# Side-chain changes in a minibinder for tRNA-(Guanine-N1)-methyltransferase

Target, tRNA-(Guanine-N1)-methyltransferase (possibly one domain of it): MWLDIGEINDIPRRGARCVNTPRGKIGVFRTQDDRIFAIEDHCPHKGGPLTQGIVHGASVTCPLHNWVISLETGKATGADEGSVPTIPVRVTEGRIEIALGEALVAAE

Starting minibinder: SREEIINALKFRLMRLLVFILEQIASNKEVDEFGEKFSHASLKENLKMAREVLEKVKESGKPVDEEDIKEAKETIKMLEKLQ

Co-folded model of the target and the binder:
Amino acid sequence: MWLDIGEINDIPRRGARCVNTPRGKIGVFRTQDDRIFAIEDHCPHKGGPLTQGIVHGASVTCPLHNWVISLETGKATGADEGSVPTIPVRVTEGRIEIALGEALVAAE
Amino acid sequence: SREEIINALKFRLMRLLVFILEQIASNKEVDEFGEKFSHASLKENLKMAREVLEKVKESGKPVDEEDIKEAKETIKMLEKLQ
Repeated sequence: MWLDIGEINDIPRRGARCVNTPRGKIGVFRTQDDRIFAIEDHCPHKGGPLTQGIVHGASVTCPLHNWVISLETGKATGADEGSVPTIPVRVTEGRIEIALGEALVAAE
Repeated sequence: SREEIINALKFRLMRLLVFILEQIASNKEVDEFGEKFSHASLKENLKMAREVLEKVKESGKPVDEEDIKEAKETIKMLEKLQ
């Protein structure tokens, strides 16, 4: 099931929004070239808030220890290890939707 | 701790430099800078930061002087902690 979380233009380029969901905090990121990604909003290293990081390309640098996480895969890059779950995302007529799976149906 | 302060200052510096580069460089150059800066050592971070400031001078493009001042101050703080 797809959850509508708002408009693409609510997120600045190289920016993000944190969305509270029944599955937890989800970070929704917009790249400079208007790609949208969704991943769980906690850095693999000690849970830093990725939505407060710096977006560059399709990556984000975490503010706590400067880990770099791929927005495409949720995996740490470079010498760092770890990952966060990615969330399916789609944009339709300027609206962003994320797929929370069967957890959304059960939380009704 | 000293490491937490250094990490916070490196992050602040990166944010300032990305913002500055957005005003004078292509989007691809900004993204490549972000990737390289994030994987570099502190010494390399400081060298890259000074190269950005030189690029601003060479570009002739208007950049908010308060942002330049903050970047220079952050560089100085990191140099003292090195």

Every structure and outcome here came from computation, and no binding was measured.

1. The first mutant combined R15→P in the binder's first helix with N27→D in its second, for a large predicted loss. R15 had hydrogen-bonded to the backbone of target Q52 and G53 and lain against I54, while N27 had touched target R14 and Q32. The mutant had no reliable placement on the target. Proline cannot make arginine's bonds and tends to break helices, making it a suspect, though the pairing left the cause open. The starting design remained the current lead.

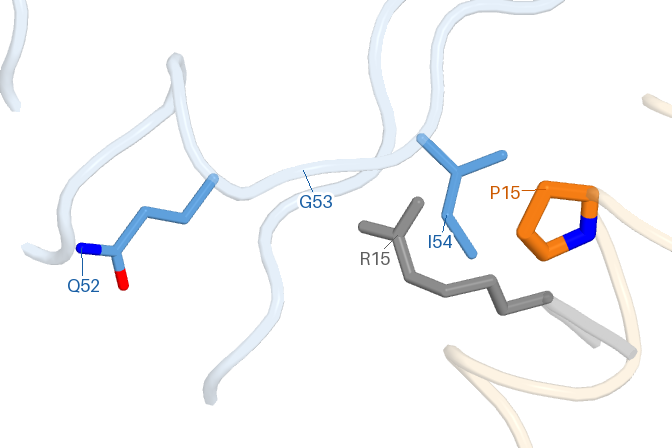
Binder R15→P beside target Q52, G53 and I54, with the old side chain gray, the new one orange and target residues blue. In every panel, a dashed line is a polar contact in that particular model; the discussion ignores those that don't recur across predictions.

2. F11→I, in the first helix, was far inferior by the score. The phenylalanine ring had covered target G53, I54, C62 and P63. Isoleucine reached only I54 and P63, and binder N27 lost its backbone hydrogen bond to target R14. A short, branched side chain apparently could not cover this patch as a flat ring did.

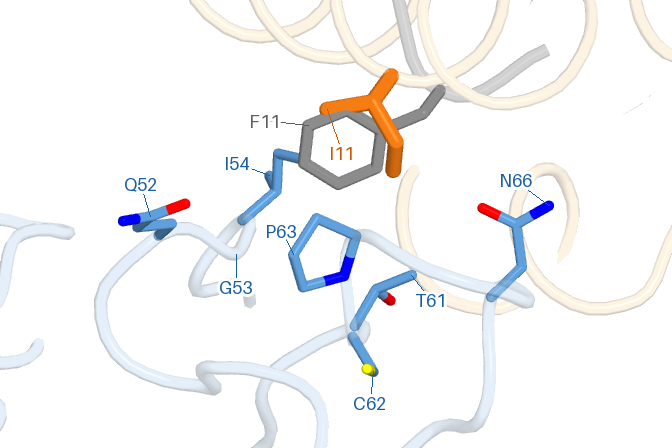
Binder F11→I near target G53, I54, C62 and P63.

3. R15→W was predicted to be very harmful, and left the binding pose uncertain. Arginine offers several hydrogen-bond donors on a flexible arm, well suited to the backbone oxygens of target Q52 and G53. Tryptophan has one donor in a rigid ring, which probably could not serve both.

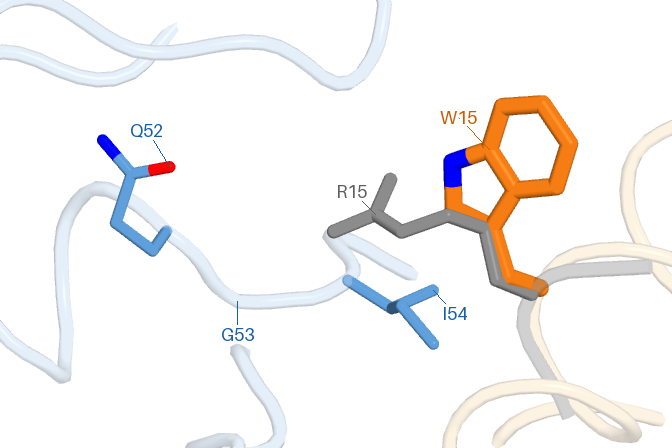
Binder R15→W beside target Q52, G53 and I54.

4. Pairing D31→R with E35→H in the second helix brought a large predicted loss. D31 had formed a salt bridge with target R14, rested against H56 and G57, and bonded to the G57 backbone. E35 had made a backbone hydrogen bond with target H56. Two acids were removed at once, and with no dependable model of the complex their effects could not be separated.

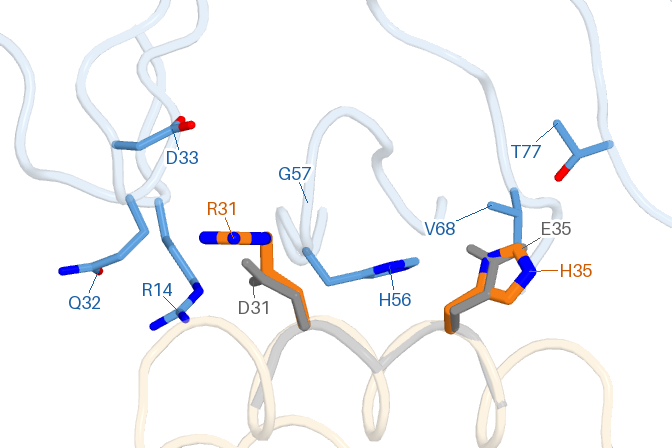
Binder D31→R and E35→H, laid onto the earlier design's pose, near target R14, H56, G57 and V68.

5. D31→R alone was also much inferior by the score, again without a trustworthy pose. It put a positive charge where aspartate had paired with target R14, plausibly turning attraction into repulsion. This change was enough to produce a large loss, so the previous mutant said little about histidine at 35.

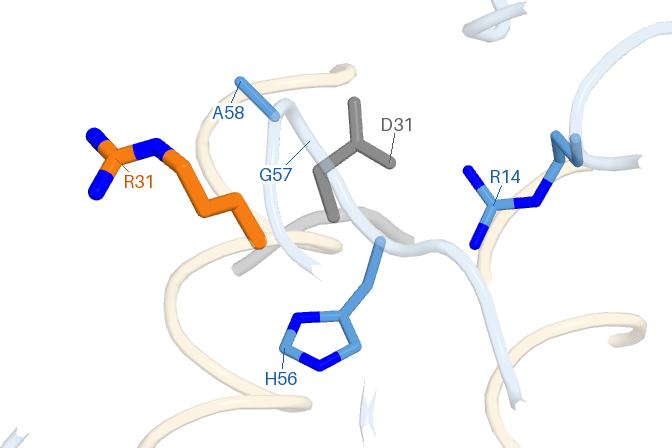
Binder D31→R near target R14, H56 and G57.

6. R15→G together with V30→L was predicted to be strongly harmful. Glycine removed the whole side chain that had reached target Q52, G53 and I54, and it also favors helices poorly. Leucine enlarged a second-helix residue that had sat against target R14. No convincing complex emerged, and neither change could be judged alone.

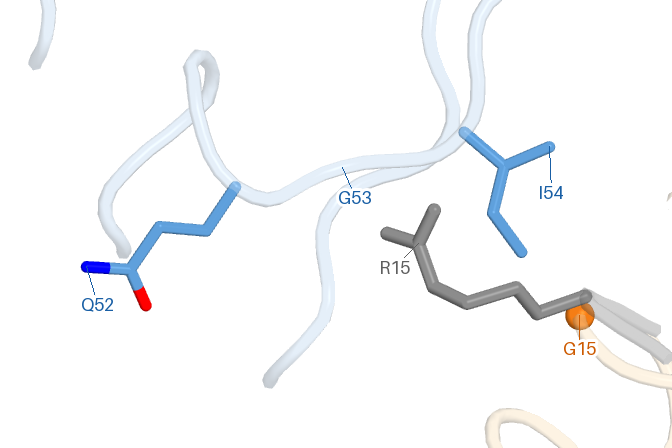
Binder R15→G beside target Q52, G53 and I54.

7. A large predicted loss followed F11→W. The bigger ring kept all of phenylalanine's partners and added target T61. However, binder R15 lost its hydrogen bonds to target Q52 and G53, and binder D31 came away from target H56. The extra bulk may have displaced its neighbors, a reminder that one residue can touch more while the interface as a whole suffers.

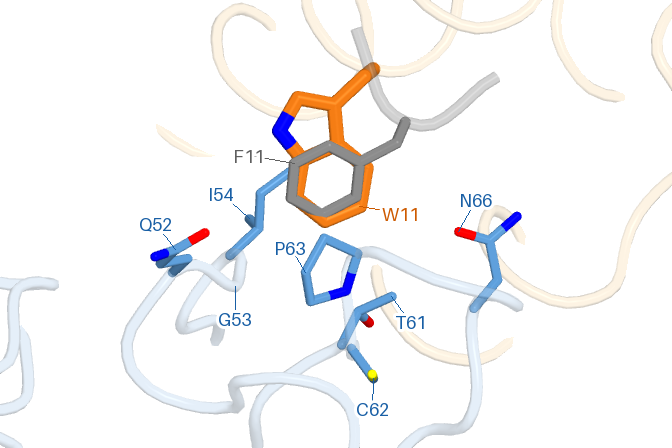
Binder F11→W near target G53, I54, T61, C62 and P63.

8. The E35→I mutant was far inferior by the score. The backbone hydrogen bond with target H56 disappeared, and isoleucine only grazed H56 and V68. Binder V18 gained contact with target I54, and binder D31 bonded to target H56 and S59, but binder R15 lost its bond to target G53 and binder N27 let go of target R14 and Q32. A branched, nonpolar residue here seemed to shift how both helices sat.

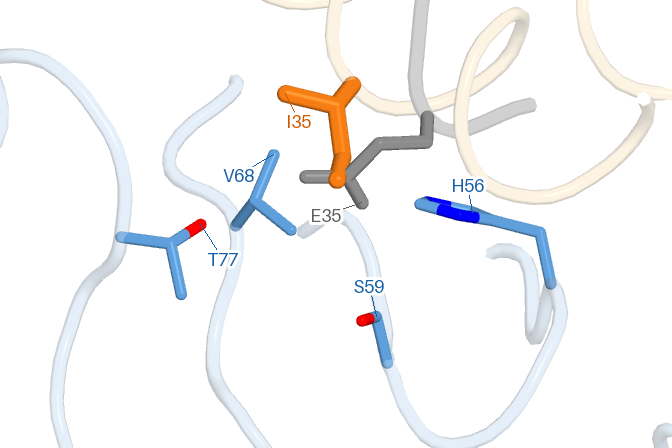
Binder E35→I near target H56, S59, V68 and T77.

9. R15→L with D31→T was predicted to be very harmful. Leucine cannot hydrogen-bond through its side chain to target Q52 and G53, and threonine has no charge to pair with target R14. Each helix thus gave up a polar anchor, and either loss might explain why no secure pose was found.

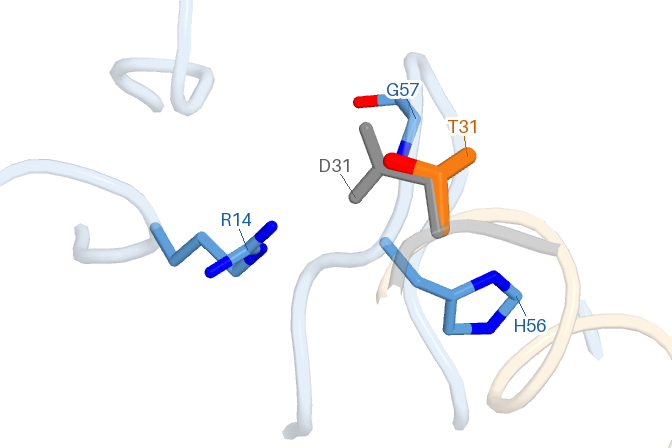
Binder D31→T, laid onto the earlier design's pose, near target R14, H56 and G57.

10. M14→I, in the first helix, gave a predicted loss, clear but smaller than the earlier ones. Methionine had lain across target I54 and T61, whereas isoleucine merely brushed I54. Binder E35 gained a hydrogen bond to target H56, while binder R15 lost its bond to target G53. Methionine's long, unbranched chain probably reached a surface that isoleucine could not.

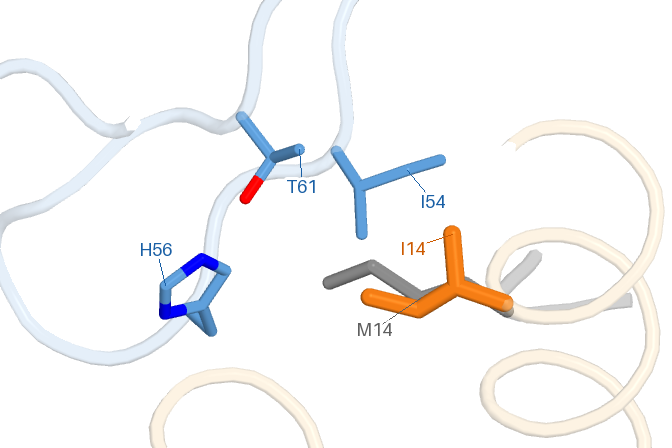
Binder M14→I near target I54, H56 and T61.

11. Combining R15→H with G34→W produced a mutant much inferior by the score, with no reliable pose. Histidine is shorter than arginine and usually uncharged, a poor substitute against the backbone of target Q52 and G53. G34, in the second helix, had made only slight contact with target H56, and tryptophan may have been too large for that gap. The two effects could not be told apart.

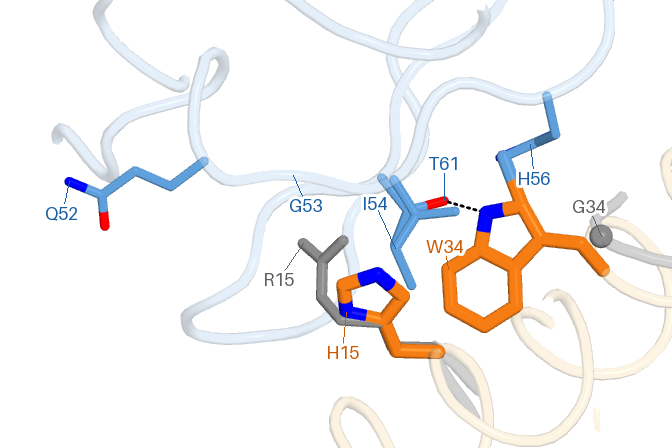
Binder R15→H and G34→W near target Q52, G53, I54, H56 and T61.

12. V30→F plus D31→S amounted to a large predicted loss. Both original residues had met target R14, valine by packing and aspartate by charge. The mutant offered it a bulky ring and a small neutral hydroxyl instead. Crowding, the missing salt bridge or both could have been responsible, but the complex was too uncertain to tell.

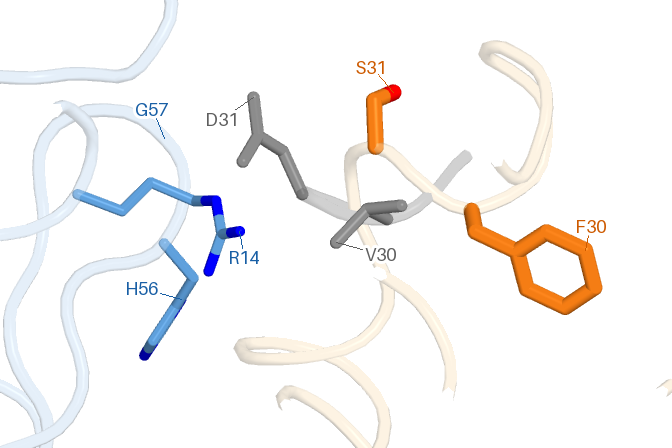
Binder V30→F and D31→S near target R14, H56 and G57.

13. F11→Y was predicted to be strongly harmful. Tyrosine still packed against target I54, C62 and P63, and made new hydrogen bonds to the backbone of I54 and T61. Yet it no longer lay on target G53, and binder R15 lost its bond to that same residue. Accommodating the hydroxyl may have pulled the ring out of a fit that mattered more than the added bonds.

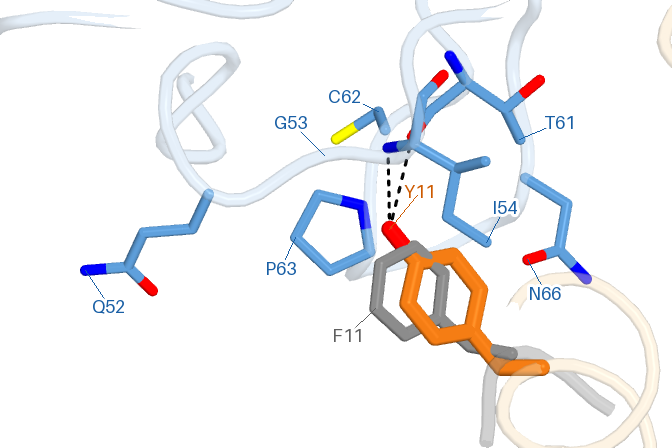
Binder F11→Y near target G53, I54, T61, C62 and P63.

14. G34→K by itself was far inferior by the score and could not be placed with confidence. Glycine had hardly touched target H56, but a residue with little contact can still matter by leaving room. As with tryptophan earlier, a large side chain may have kept the second helix from approaching the target.

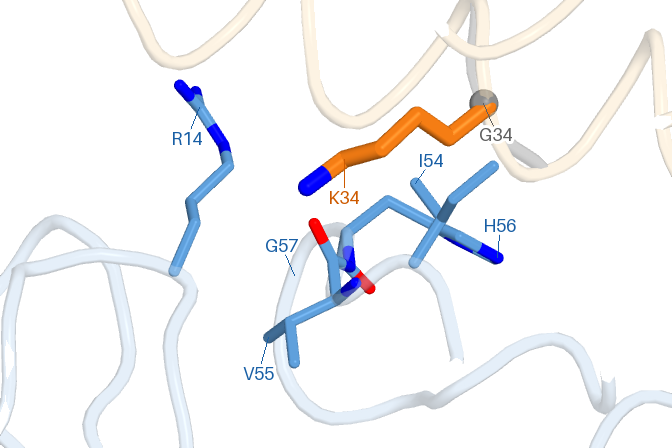
Binder G34→K near target R14, I54, V55, H56 and G57.

15. With M14→Y came a large predicted loss and no credible pose. A rigid ring replaced the pliable chain that had rested on target I54 and T61. Taken with the isoleucine result, this suggested that the site needed both reach and a slender shape.

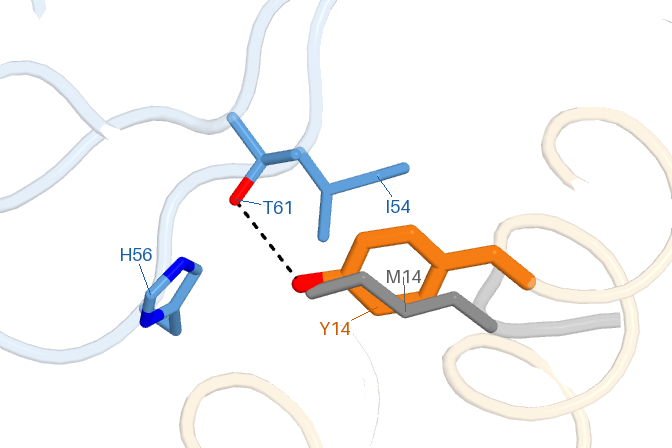
Binder M14→Y near target I54, H56 and T61.

16. D31→E and S38→A, both in the second helix, were together predicted to be very harmful. Glutamate kept the charge but lost the salt bridge to target R14, the bond to G57 and the contact with H56, and only packed against G57. Alanine gave up serine's hydrogen bond to target T61 and lightly touched T61, N66 and V68. Binder V18 gained contact with target I54, but binder R15, N27 and E35 lost bonds to target G53, R14 and H56, respectively. The longer acid may have been out of register, although it was not tested alone.

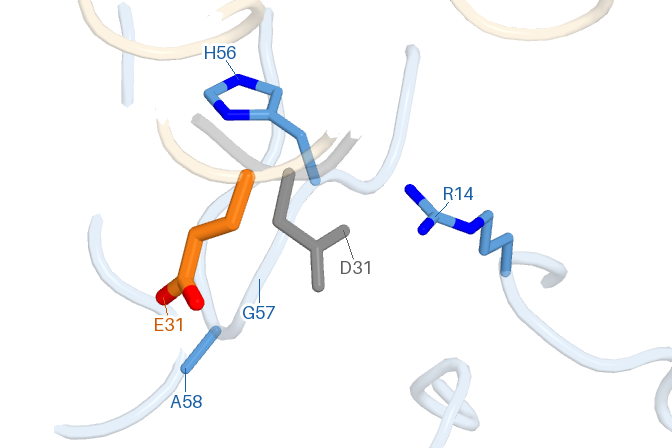
Binder D31→E near target R14, H56, G57 and A58.

17. N27→D on its own gave a clear predicted gain. Aspartate kept the backbone hydrogen bond with target R14 and the packing against Q32, and added a hydrogen bond to Q32. It is nearly the same shape as asparagine, and its carboxylate is a good acceptor for a glutamine amide, which may explain the benefit. This also pointed to proline as the problem in the first mutant. N27→D was carried forward in the new current lead.

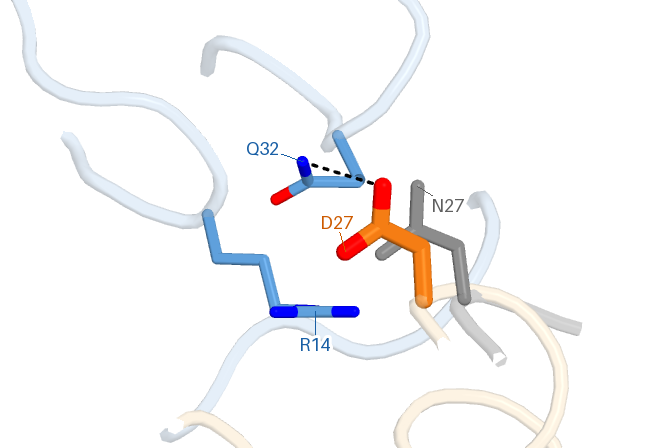
Binder N27→D beside target R14 and Q32.

18. E54→K, in the binder's third helix, was predicted to be harmless, leaving the mutant about level with the current lead. Neither glutamate nor lysine made lasting contact with the target, which likely explains why a charge reversal mattered so little here. The change was not kept.

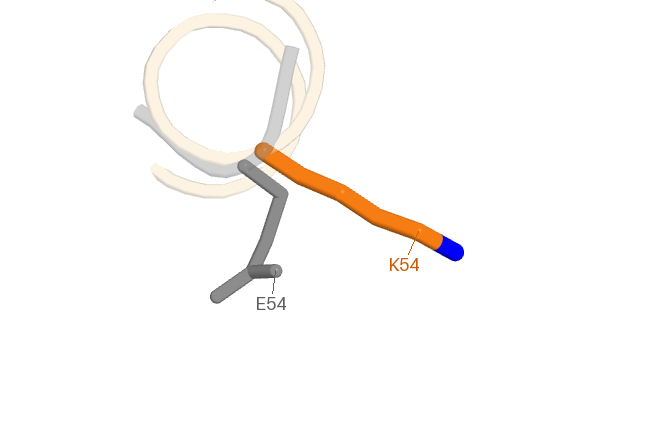
Binder E54→K, with no target residue close enough to be drawn.

19. Adding E35→D and S38→A to the current lead made a mutant clearly superior by the score. In that lead, E35 only skimmed target H56 and S59. The shorter aspartate made a backbone hydrogen bond and a further hydrogen bond with H56. Alanine again gave up the bond to target T61, and just touched H56, T61 and V68. Binder F11 gained packing on target T61 and binder M14 on target H56, while binder D31 lost its packing on H56. Smaller side chains may have let the helices settle closer, but neither change could take the credit alone. Both were kept, and their success cast further suspicion on D31→E in mutant 16.

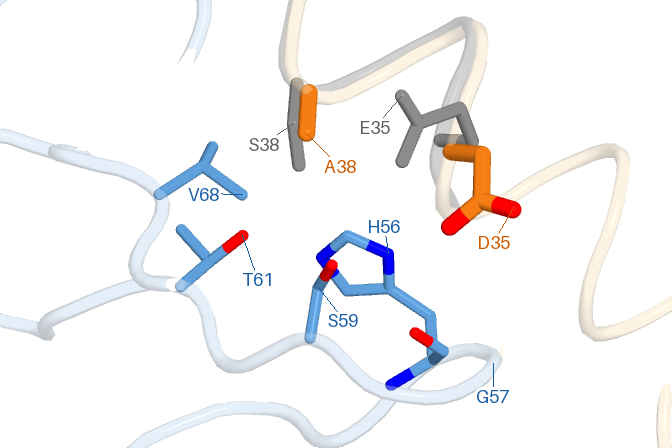
Binder E35→D and S38→A near target H56, S59, T61 and V68.

The best design carried N27→D, E35→D and S38→A. It was far superior to the starting design by the score, and its interface was predicted with confidence.

Final minibinder: SREEIINALKFRLMRLLVFILEQIASDKEVDEFGDKFAHASLKENLKMAREVLEKVKESGKPVDEEDIKEAKETIKMLEKLQ

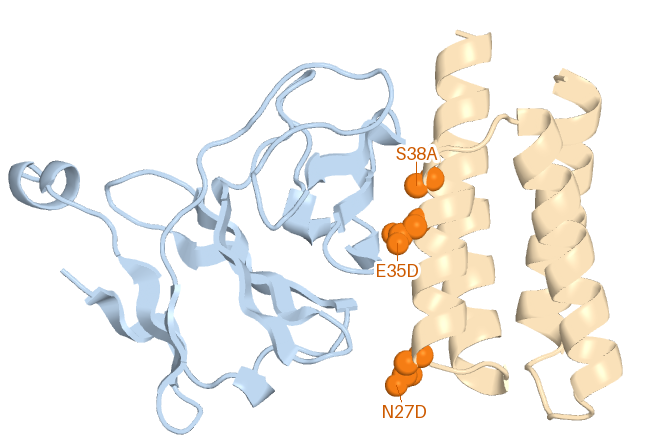
The whole final complex, with the target pale blue, the binder pale orange and the side chains that differ from the start as orange spheres.

For this target, the predictions favor a first helix with closely fitted side chains around target I54. That means phenylalanine at binder position 11 over target G53, I54 and T61 through P63, a slender methionine at 14, and arginine at 15 to bond with the backbone of target Q52 and G53. Every substitution tried at these three positions came with a predicted loss, even those that added contacts.

On the second helix, the predictions favor short acids: aspartate at 27 for target Q32, at 31 for target R14 and G57, and at 35 for target H56. Small residues suit the positions alongside, with glycine at 34 and alanine at 38, though the support for D35 and A38 comes from the pair together. Binder V30 and E22 also met target R14 in the final model, while binder N7 reached target H65 and N66 and binder H39 reached target V68 and T77. None of those four was tested alone.

The predictions argue against a positive charge at 31, a large side chain at 34 and a branched nonpolar residue at 35. They also discourage changes that loosen binder R15 from target G53, a bond that vanished in several of the inferior mutants.